The target was triosephosphate isomerase from Chlamydia felis: MERKSYVFGNWKMHKTAEEAKDFLSVFCPFVKEISPASIVGIAPSFTTLSACCESIKKMDSSIWLGAQNVHQDSSGAFTGEVSLPMLQEFHVNFVLLGHSECRHIFHEEDSTIALKVGAAARSGVVPVLCIGETLETRESGTTKDVLSNQLILGLAQLPETASVIIAYEPVWAIGTGKVASTADVQEVHAFCREVLSRIFSKEKSETISILYGGSVKADNAEGFARCPDVDGLLVGGASLDPQVFANVVGNFNL

The starting binder was this nanobody, numbered sequentially rather than by an antibody scheme: EVQLVESGGGLVQPGRSLTLSCAASGFTVSRYFSGWYRQAPGKQRELVAAIWNDLPAPADSVKGRFTISRDNAKNSIYLQMNSLRPEDTALYYCALEERSSGVNALVVYFYWGQGTQVTVSS

Co-folded model of the target and the binder:
């Protein structure tokens, strides 16, 4: 039995609406030609979601659309925030929650992330819970403790029957050019699955996809695809060029 | 009917220890998310430590000082609080989670106790 496989591109703070349309005009045909077993998706900025939604529909593409964050409340006096009803207008399939930049630059805490996970799950938007240890944590030998806490606390509001995706992003590997070995990634992914089996069940843990989100490039994507507990990729910088990202998708799906 | 009774609070000097307990009736604690929360005057309620099945998860603010545990035979959850500081002064609440399996399977419900006061002052 195989878990669902995903290759998601996190665009972060890149691309205007016009640049997104240009990207998709090239990328959607590449994905169609590859015909990957993985579900391929992009997470553009909020201001670019409408253009991406329209382009995906116009091109009759199967590409998933995601958001880079969401507020837990459906509405209210939260200047600058975006709600689930706003995202659902654009047929958003998934939302990235607890990304390392949200945790470490913008100081989002596990308790807030848990509320967002619960809200997304109740709305039928797939939460992608991002977890990962800092270099300091890794050097102190407490990686597993930190990841266990992030999973337990981040999933506290997830309903029993709801879908969730986990993305493991070691902070020291994100955007740095430092690449974790496939053996180290597999060990961490297997540990995360063990935690999931203990908080839910073995059966449910086997249905939950765990993505790797370090410094992923076309030339290392195939190696991660061979790891039994790596069920996909969360790609940053390599997702910004349509040919480069298509190569990552192709190499993960060989 | 579900009831949660917290105990073990009190007045204590900085650097000392306290153990809080939460006895549950009408609900089995062994299989669910359980936690301790606290609310200081003028502040929002915050998570202190959680336990899901047998996996503890202390919040960063108390990591290394507070330990959550569960005793299934007594249907109780404990918070061991060491090296107490004035900033730990708060009303401490036990929370237990009930997950619905029926029509409302997408909803998670929490049961709360009435709280036990911890005051840390010299």
């Amino acid at each position: 039995m195989e878990r669902k496989s995903y290759v998601f591109g996190n665009w972060k703070m890149h691309k205007t609406a016009e640049e997104a349309k240009d990207f998709l005009s090239v990328f959607c045909p590449f994905v169609k030609e590859i015909s990957p077993a993985s579900i391929v998706g992009i997470a553009p900025s909020f201001t670019t979601l409408s253009a991406c939604c329209e382009s995906i529909k116009k091109m009759d593409s199967s590409i998933w659309l995601g958001a880079q964050n969401v507020h837990q409340d459906s509405s209210g006096a939260f200047t600058g925030e975006v709600s689930l009803p706003m995202l659902q207008e654009f047929h958003v399939n998934f939302v990235l929650l607890g990304h390392s930049e949200c945790r470490h630059i913008f100081h989002e805490e596990d308790s807030t992330i848990a509320l967002k996970v619960g809200a997304a799950a109740r709305s039928g938007v797939v939460p992608v819970l991002c977890i990962g240890e800092t270099l300091e944590t890794r050097e102190s030998g407490t990686t597993k403790d930190v990841l266990s806490n992030q999973l337990i606390l981040g999933l506290a509001q997830l309903p029993e029957t709801a879908s969730v995706i986990i993305a493991y992003e070691p902070v020291w590997a994100i955007g740095t050019g430092k690449v974790a070995s496939t053996a180290d990634v597999q060990e961490v992914h297997a540990f995360c699955r063990e935690v999931l089996s203990r908080i839910f069940s073995k059966e449910k843990s086997e249905t939950i996809s765990i993505l790797y989100g370090g410094s992923v490039k076309a030339d290392n994507a195939e190696g991660f695809a061979r790891c039994p507990d790596v069920d996909g990729l969360l790609v940053g910088g390599a997702s910004l060029d349509p040919q480069v990202f298509a190569n990552v998708v192709g190499n993960f799906n060989l | 009917e579900v009831q949660l009774v917290e105990s073990g609070g009190g007045l204590v000097q900085p650097g000392r220890s306290l153990t809080l307990s939460c006895a549950a009736s009408g609900f089995t604690v062994s299989r669910y998310f359980s936690g301790w929360y606290r609310q200081a005057p003028g502040k929002q309620r915050e998570l202190v430590a959680a336990i899901w099945n047998d996996l503890p998860a202390p919040a960063d603010s108390v990591k290394g000082r507070f330990t959550i545990s569960r005793d299934n035979a007594k249907n109780s959850i404990y918070l061991q609080m060491n090296s107490l500081r004035p900033e730990d002064t708060a009303l401490y609440y036990c929370a237990l989670e009930e997950r619905s399996s029926g029509v409302n399977a997408l909803v998670v419900y929490f049961y709360w106790g009435q709280g036990t006061q911890v005051t840390v002052s010299s």

All structures and binding effects here are model predictions, and experiments might show otherwise.

The first design made the edit V108Y in the binder's CDR3, and predicted affinity was far lower. V108 had lightly touched the target loop A156 to P159, whereas with tyrosine the model could not place the binder reliably. The ring may have been too large for that spot. The starting design remained the incumbent.

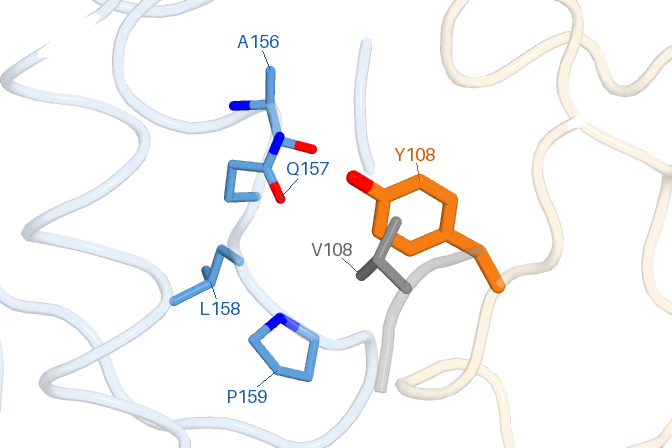
V108Y beside target residues A156 to P159, with the old side chain gray, the new one orange and the target's residues blue. Here and below, any dashes link polar atoms that lie close in one sampled model; some don't hold up in repeat predictions, and the text doesn't count them.

The edit W52R, in CDR2, had a strongly negative predicted effect. W52 had rested against target I152, L155, A156, I199 and F200 and hydrogen-bonded to the I199 backbone. The arginine design had no dependable pose, suggesting that in this background the binder relied on the indole covering that hydrophobic patch.

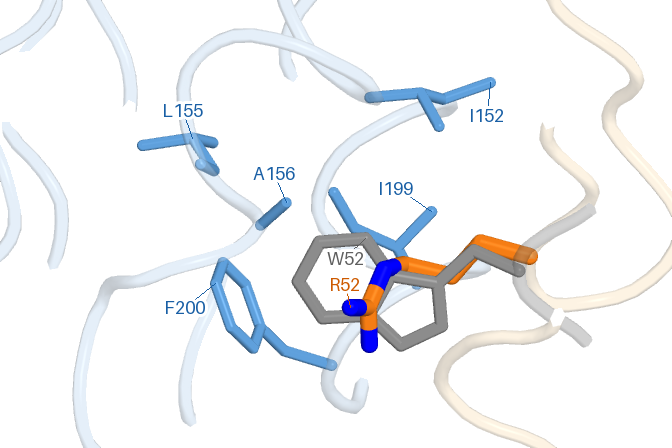
W52R with target I152, L155, A156, I199 and F200.

With V108A in CDR3, the binder was far less likely to bind, by the model. Valine's light contact with the target loop gave way to an uncertain binding mode. Since a smaller and a larger side chain both fared badly, the position probably suited something of valine's size and shape.

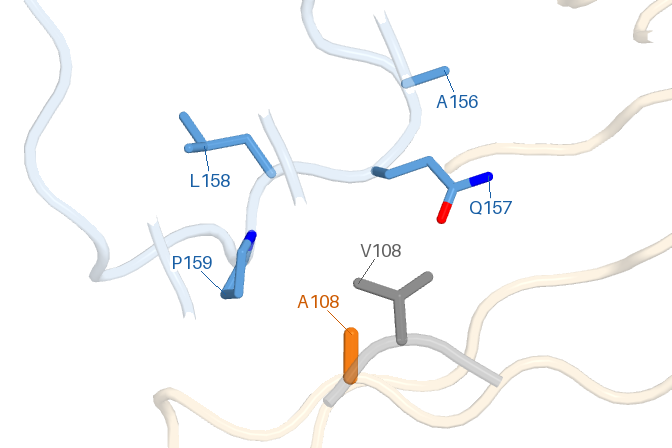
V108A next to target A156, Q157, L158 and P159.

Predicted affinity was higher with A105P, also in CDR3. Alanine had only grazed target P159, while the proline's backbone formed a hydrogen bond to target T161. Binder L106 meanwhile lost its packing against P159. Proline restricts the backbone, and may have held the loop in a shape suited to the new bond. This design became the incumbent.

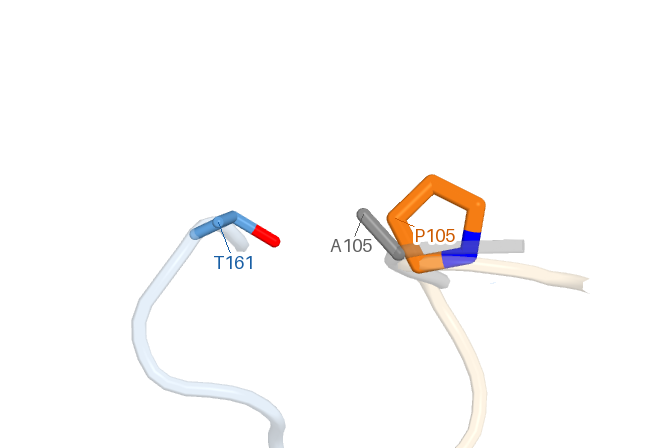
A105P and target T161.

Adding L55T in CDR2 gave far lower predicted affinity. L55 had lain against I152, V195 and R198 on the target's helices, and no convincing complex emerged with threonine. The shorter, more polar side chain probably could not replace leucine's nonpolar contact.

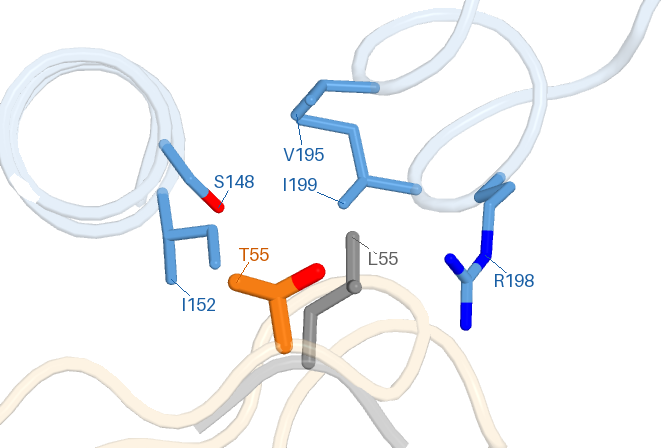
L55T among target S148, I152, V195, R198 and I199.

W52R was tried again, now alongside A105P, and the predicted effect was strongly negative. Tryptophan had still covered the target patch around I152 and I199, and arginine left the binder's placement uncertain. The CDR3 proline evidently did not compensate for the missing ring.

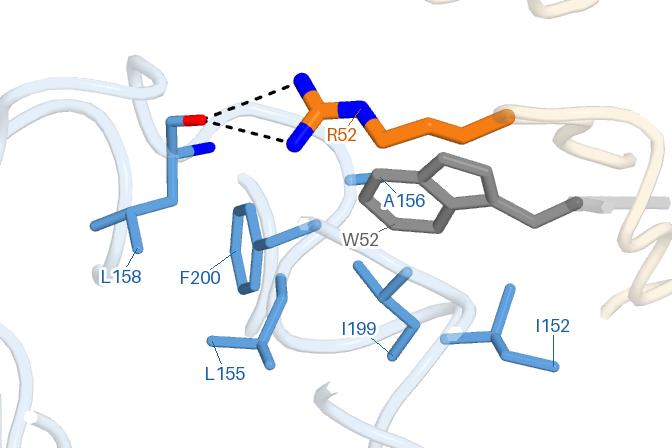
W52R near target I152, L155, A156, L158, I199 and F200.

In CDR1, R31Y made binding much less likely, by the model. R31 had hydrogen-bonded to the backbone of target F200, while tyrosine found no lasting contact. Elsewhere, binder N53 gained a backbone hydrogen bond to target R198, and binder W52 lost its packing on target A156. The losses may have outweighed the gain, and the edit was dropped.

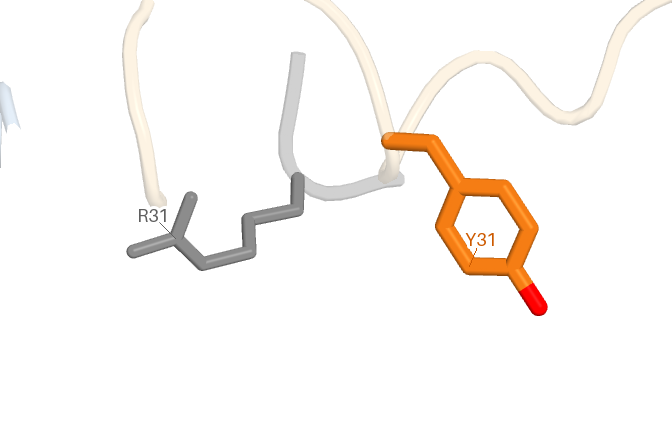
R31Y, with no target residue near enough to draw.

The neighboring CDR1 edit, Y32R, had a positive predicted effect. Neither tyrosine nor arginine made steady contact with the target, so the contacts did not explain the result. The incumbent now carried Y32R/A105P.

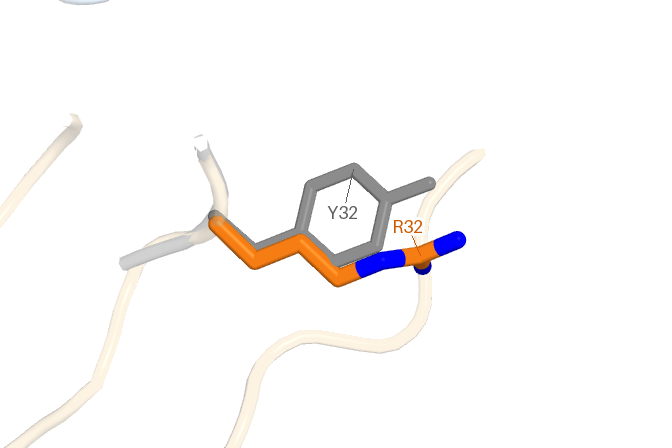
Y32R, with no target residue within drawing range.

For A57S in CDR2, predicted affinity was much lower. The alanine had nestled against N149, I152 and L153 on a target helix, and the serine design could not be positioned with confidence. Serine adds only a hydroxyl, but burying one without a hydrogen-bond partner is costly, which may have mattered on this largely nonpolar surface.

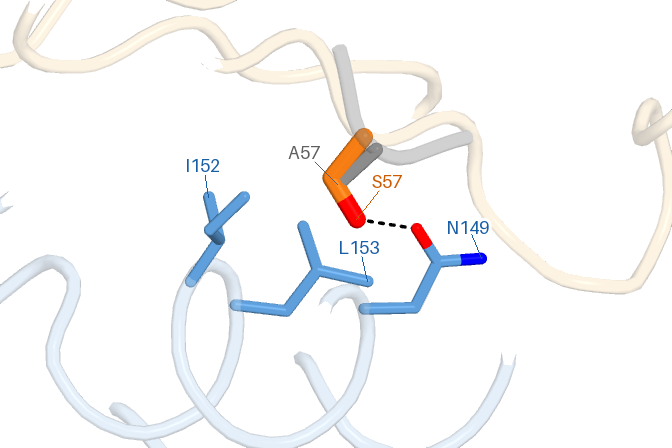
A57S against target N149, I152 and L153.

The model rated the CDR2 edit L55K far less likely to bind. Leucine had contacted target I152 and R198, whereas lysine yielded no reliable pose. A positive charge near R198 could have been repelled, although the threonine result suggested that losing leucine's hydrophobic shape was damaging in itself.

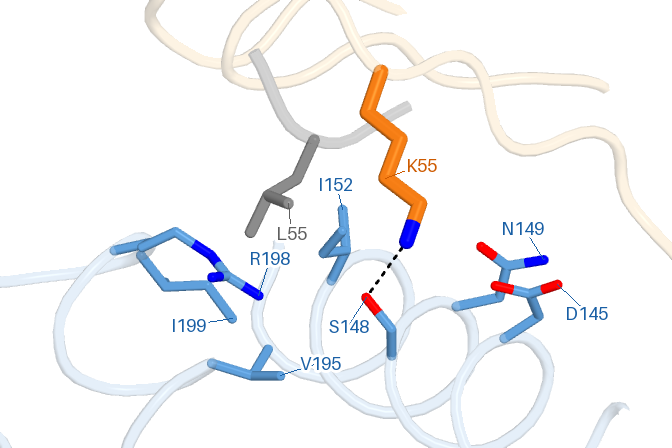
L55K with nearby target residues, including I152, V195 and R198.

F33P, in CDR1, had a large negative predicted effect. The phenyl ring had leaned on target A156, and with proline the model settled on no clear arrangement. Proline removed both the ring and a backbone NH, so lost packing or a distorted backbone could have been responsible.

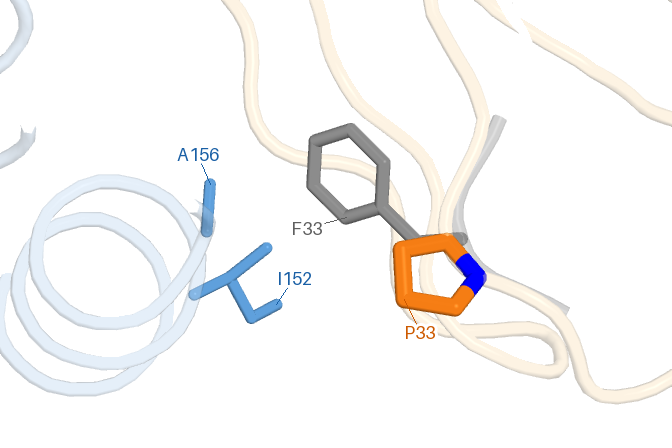
F33P beside target I152 and A156.

With L106H in CDR3, predicted affinity was lower. Leucine had brushed target A121, R122, P159 and T161, while histidine kept only faint contact with R122 and P159. The more polar ring may have fitted this surface less well. The incumbent was unchanged.

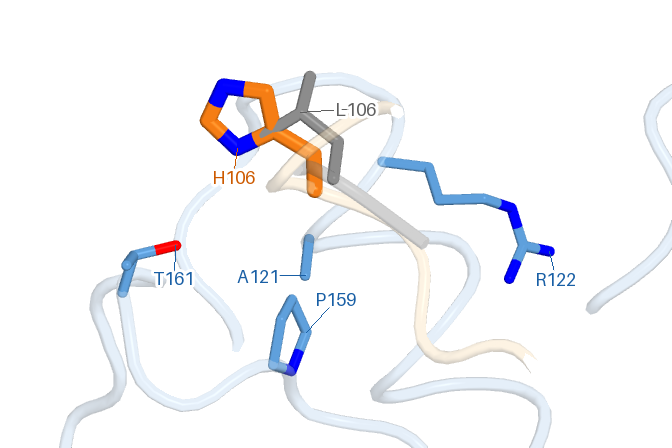
L106H near target A121, R122, P159 and T161.

W52R was then made on the Y32R/A105P incumbent, and predicted affinity was higher. Arginine kept tryptophan's packing on target I199 and the hydrogen bond to its backbone, but gave up I152, L155 and F200. Backbone hydrogen bonds also appeared from binder framework residue L47 to target S111 and from binder N53 to target R198, perhaps offsetting those losses.

Only Y32R distinguished this design from the previous W52R design. The effect at position 52 therefore seemed to depend on position 32, though no target contact of R32 showed why. The incumbent became Y32R/W52R/A105P.

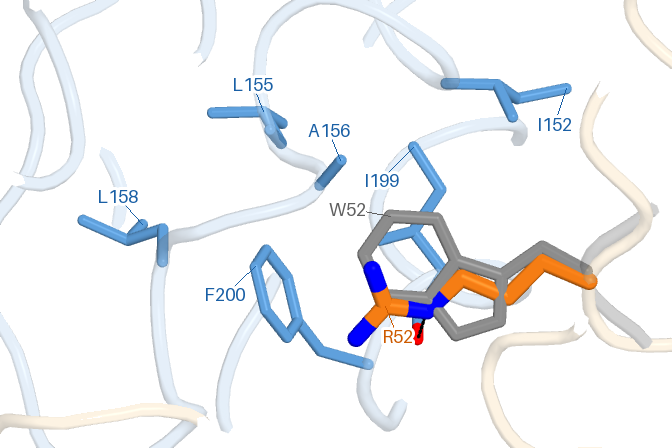
W52R among target I152, L155, A156, L158, I199 and F200.

The CDR2 edit A57H left the binder far less likely to bind, by the model. Alanine had fitted against target N149, I152 and L153, and histidine produced no trustworthy complex. Together with the serine result, this suggested a tight site suited to a small, nonpolar side chain.

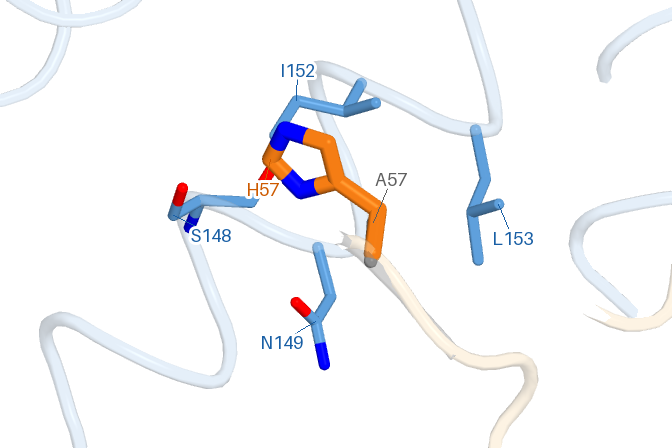
A57H with target S148, N149, I152 and L153.

Predicted affinity was far lower for L55E in CDR2. Leucine's packing on target I152 and R198 gave way to an undefined pose, even though glutamate could in principle pair with that arginine. Neutral polar, positive and negative replacements had all fared badly, pointing to hydrophobic packing as the likely requirement.

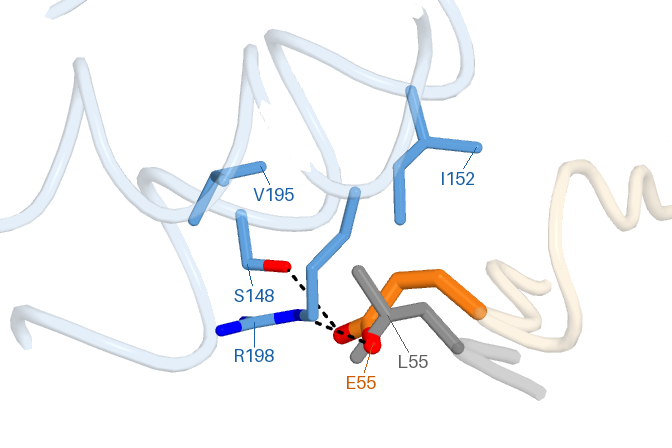
L55E near target S148, I152, V195 and R198.

In CDR3, the predicted effect of L106Y was strongly negative. In this incumbent, leucine had packed against target R122, whereas tyrosine only skimmed R122, P159 and T161. Binder R52 gained a hydrogen bond to the target L155 backbone, which apparently did not compensate. As with histidine, a flat ring may have fitted less well than branched leucine.

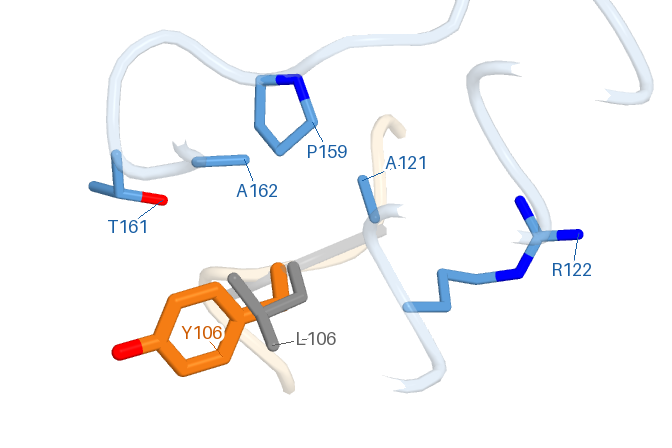
L106Y beside target A121, R122, P159, T161 and A162.

The best design overall was Y32R/W52R/A105P, with a confidently modelled interface and far higher predicted affinity than the start: EVQLVESGGGLVQPGRSLTLSCAASGFTVSRRFSGWYRQAPGKQRELVAAIRNDLPAPADSVKGRFTISRDNAKNSIYLQMNSLRPEDTALYYCALEERSSGVNPLVVYFYWGQGTQVTVSS

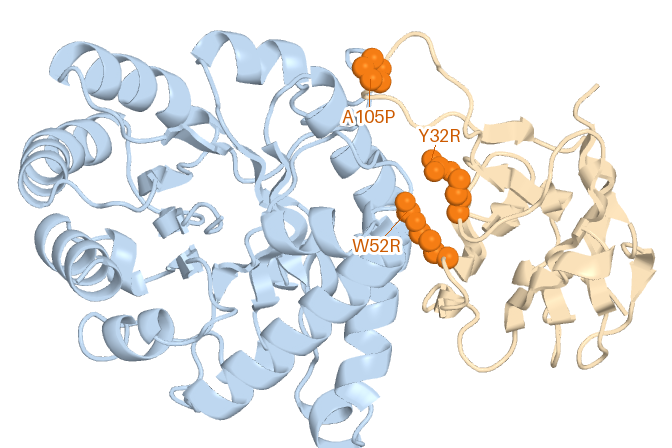
The final complex, with the target pale blue, the binder pale orange and the Y32R/W52R/A105P side chains as orange spheres.

The predictions favored a binder that met the target's helices with well-fitted nonpolar side chains: leucine at binder position 55 against target I152 and R198, and alanine at 57 against N149, I152 and L153. Along the target's A156 to P159 loop, they favored keeping binder F33 and V108, while binder L106 and V107 lay against target R122.

Hydrogen bonds involving the backbone complemented this packing, linking binder L47, R52, N53 and P105 to target S111, I199, R198 and T161, respectively. Proline was preferred to alanine at 105, and arginine to tyrosine at 32. Arginine outperformed tryptophan at 52 only with R32 present, so those edits were best carried together.

The predictions disfavored polar or charged residues at 55, added bulk or polarity at 57, a much smaller or larger residue at 108, aromatic rings at 106, proline at 33 and tyrosine at 31. Binder E46 and D60 remained near the like charges of target E109 and D110, but no design tested whether relieving those pairings would help.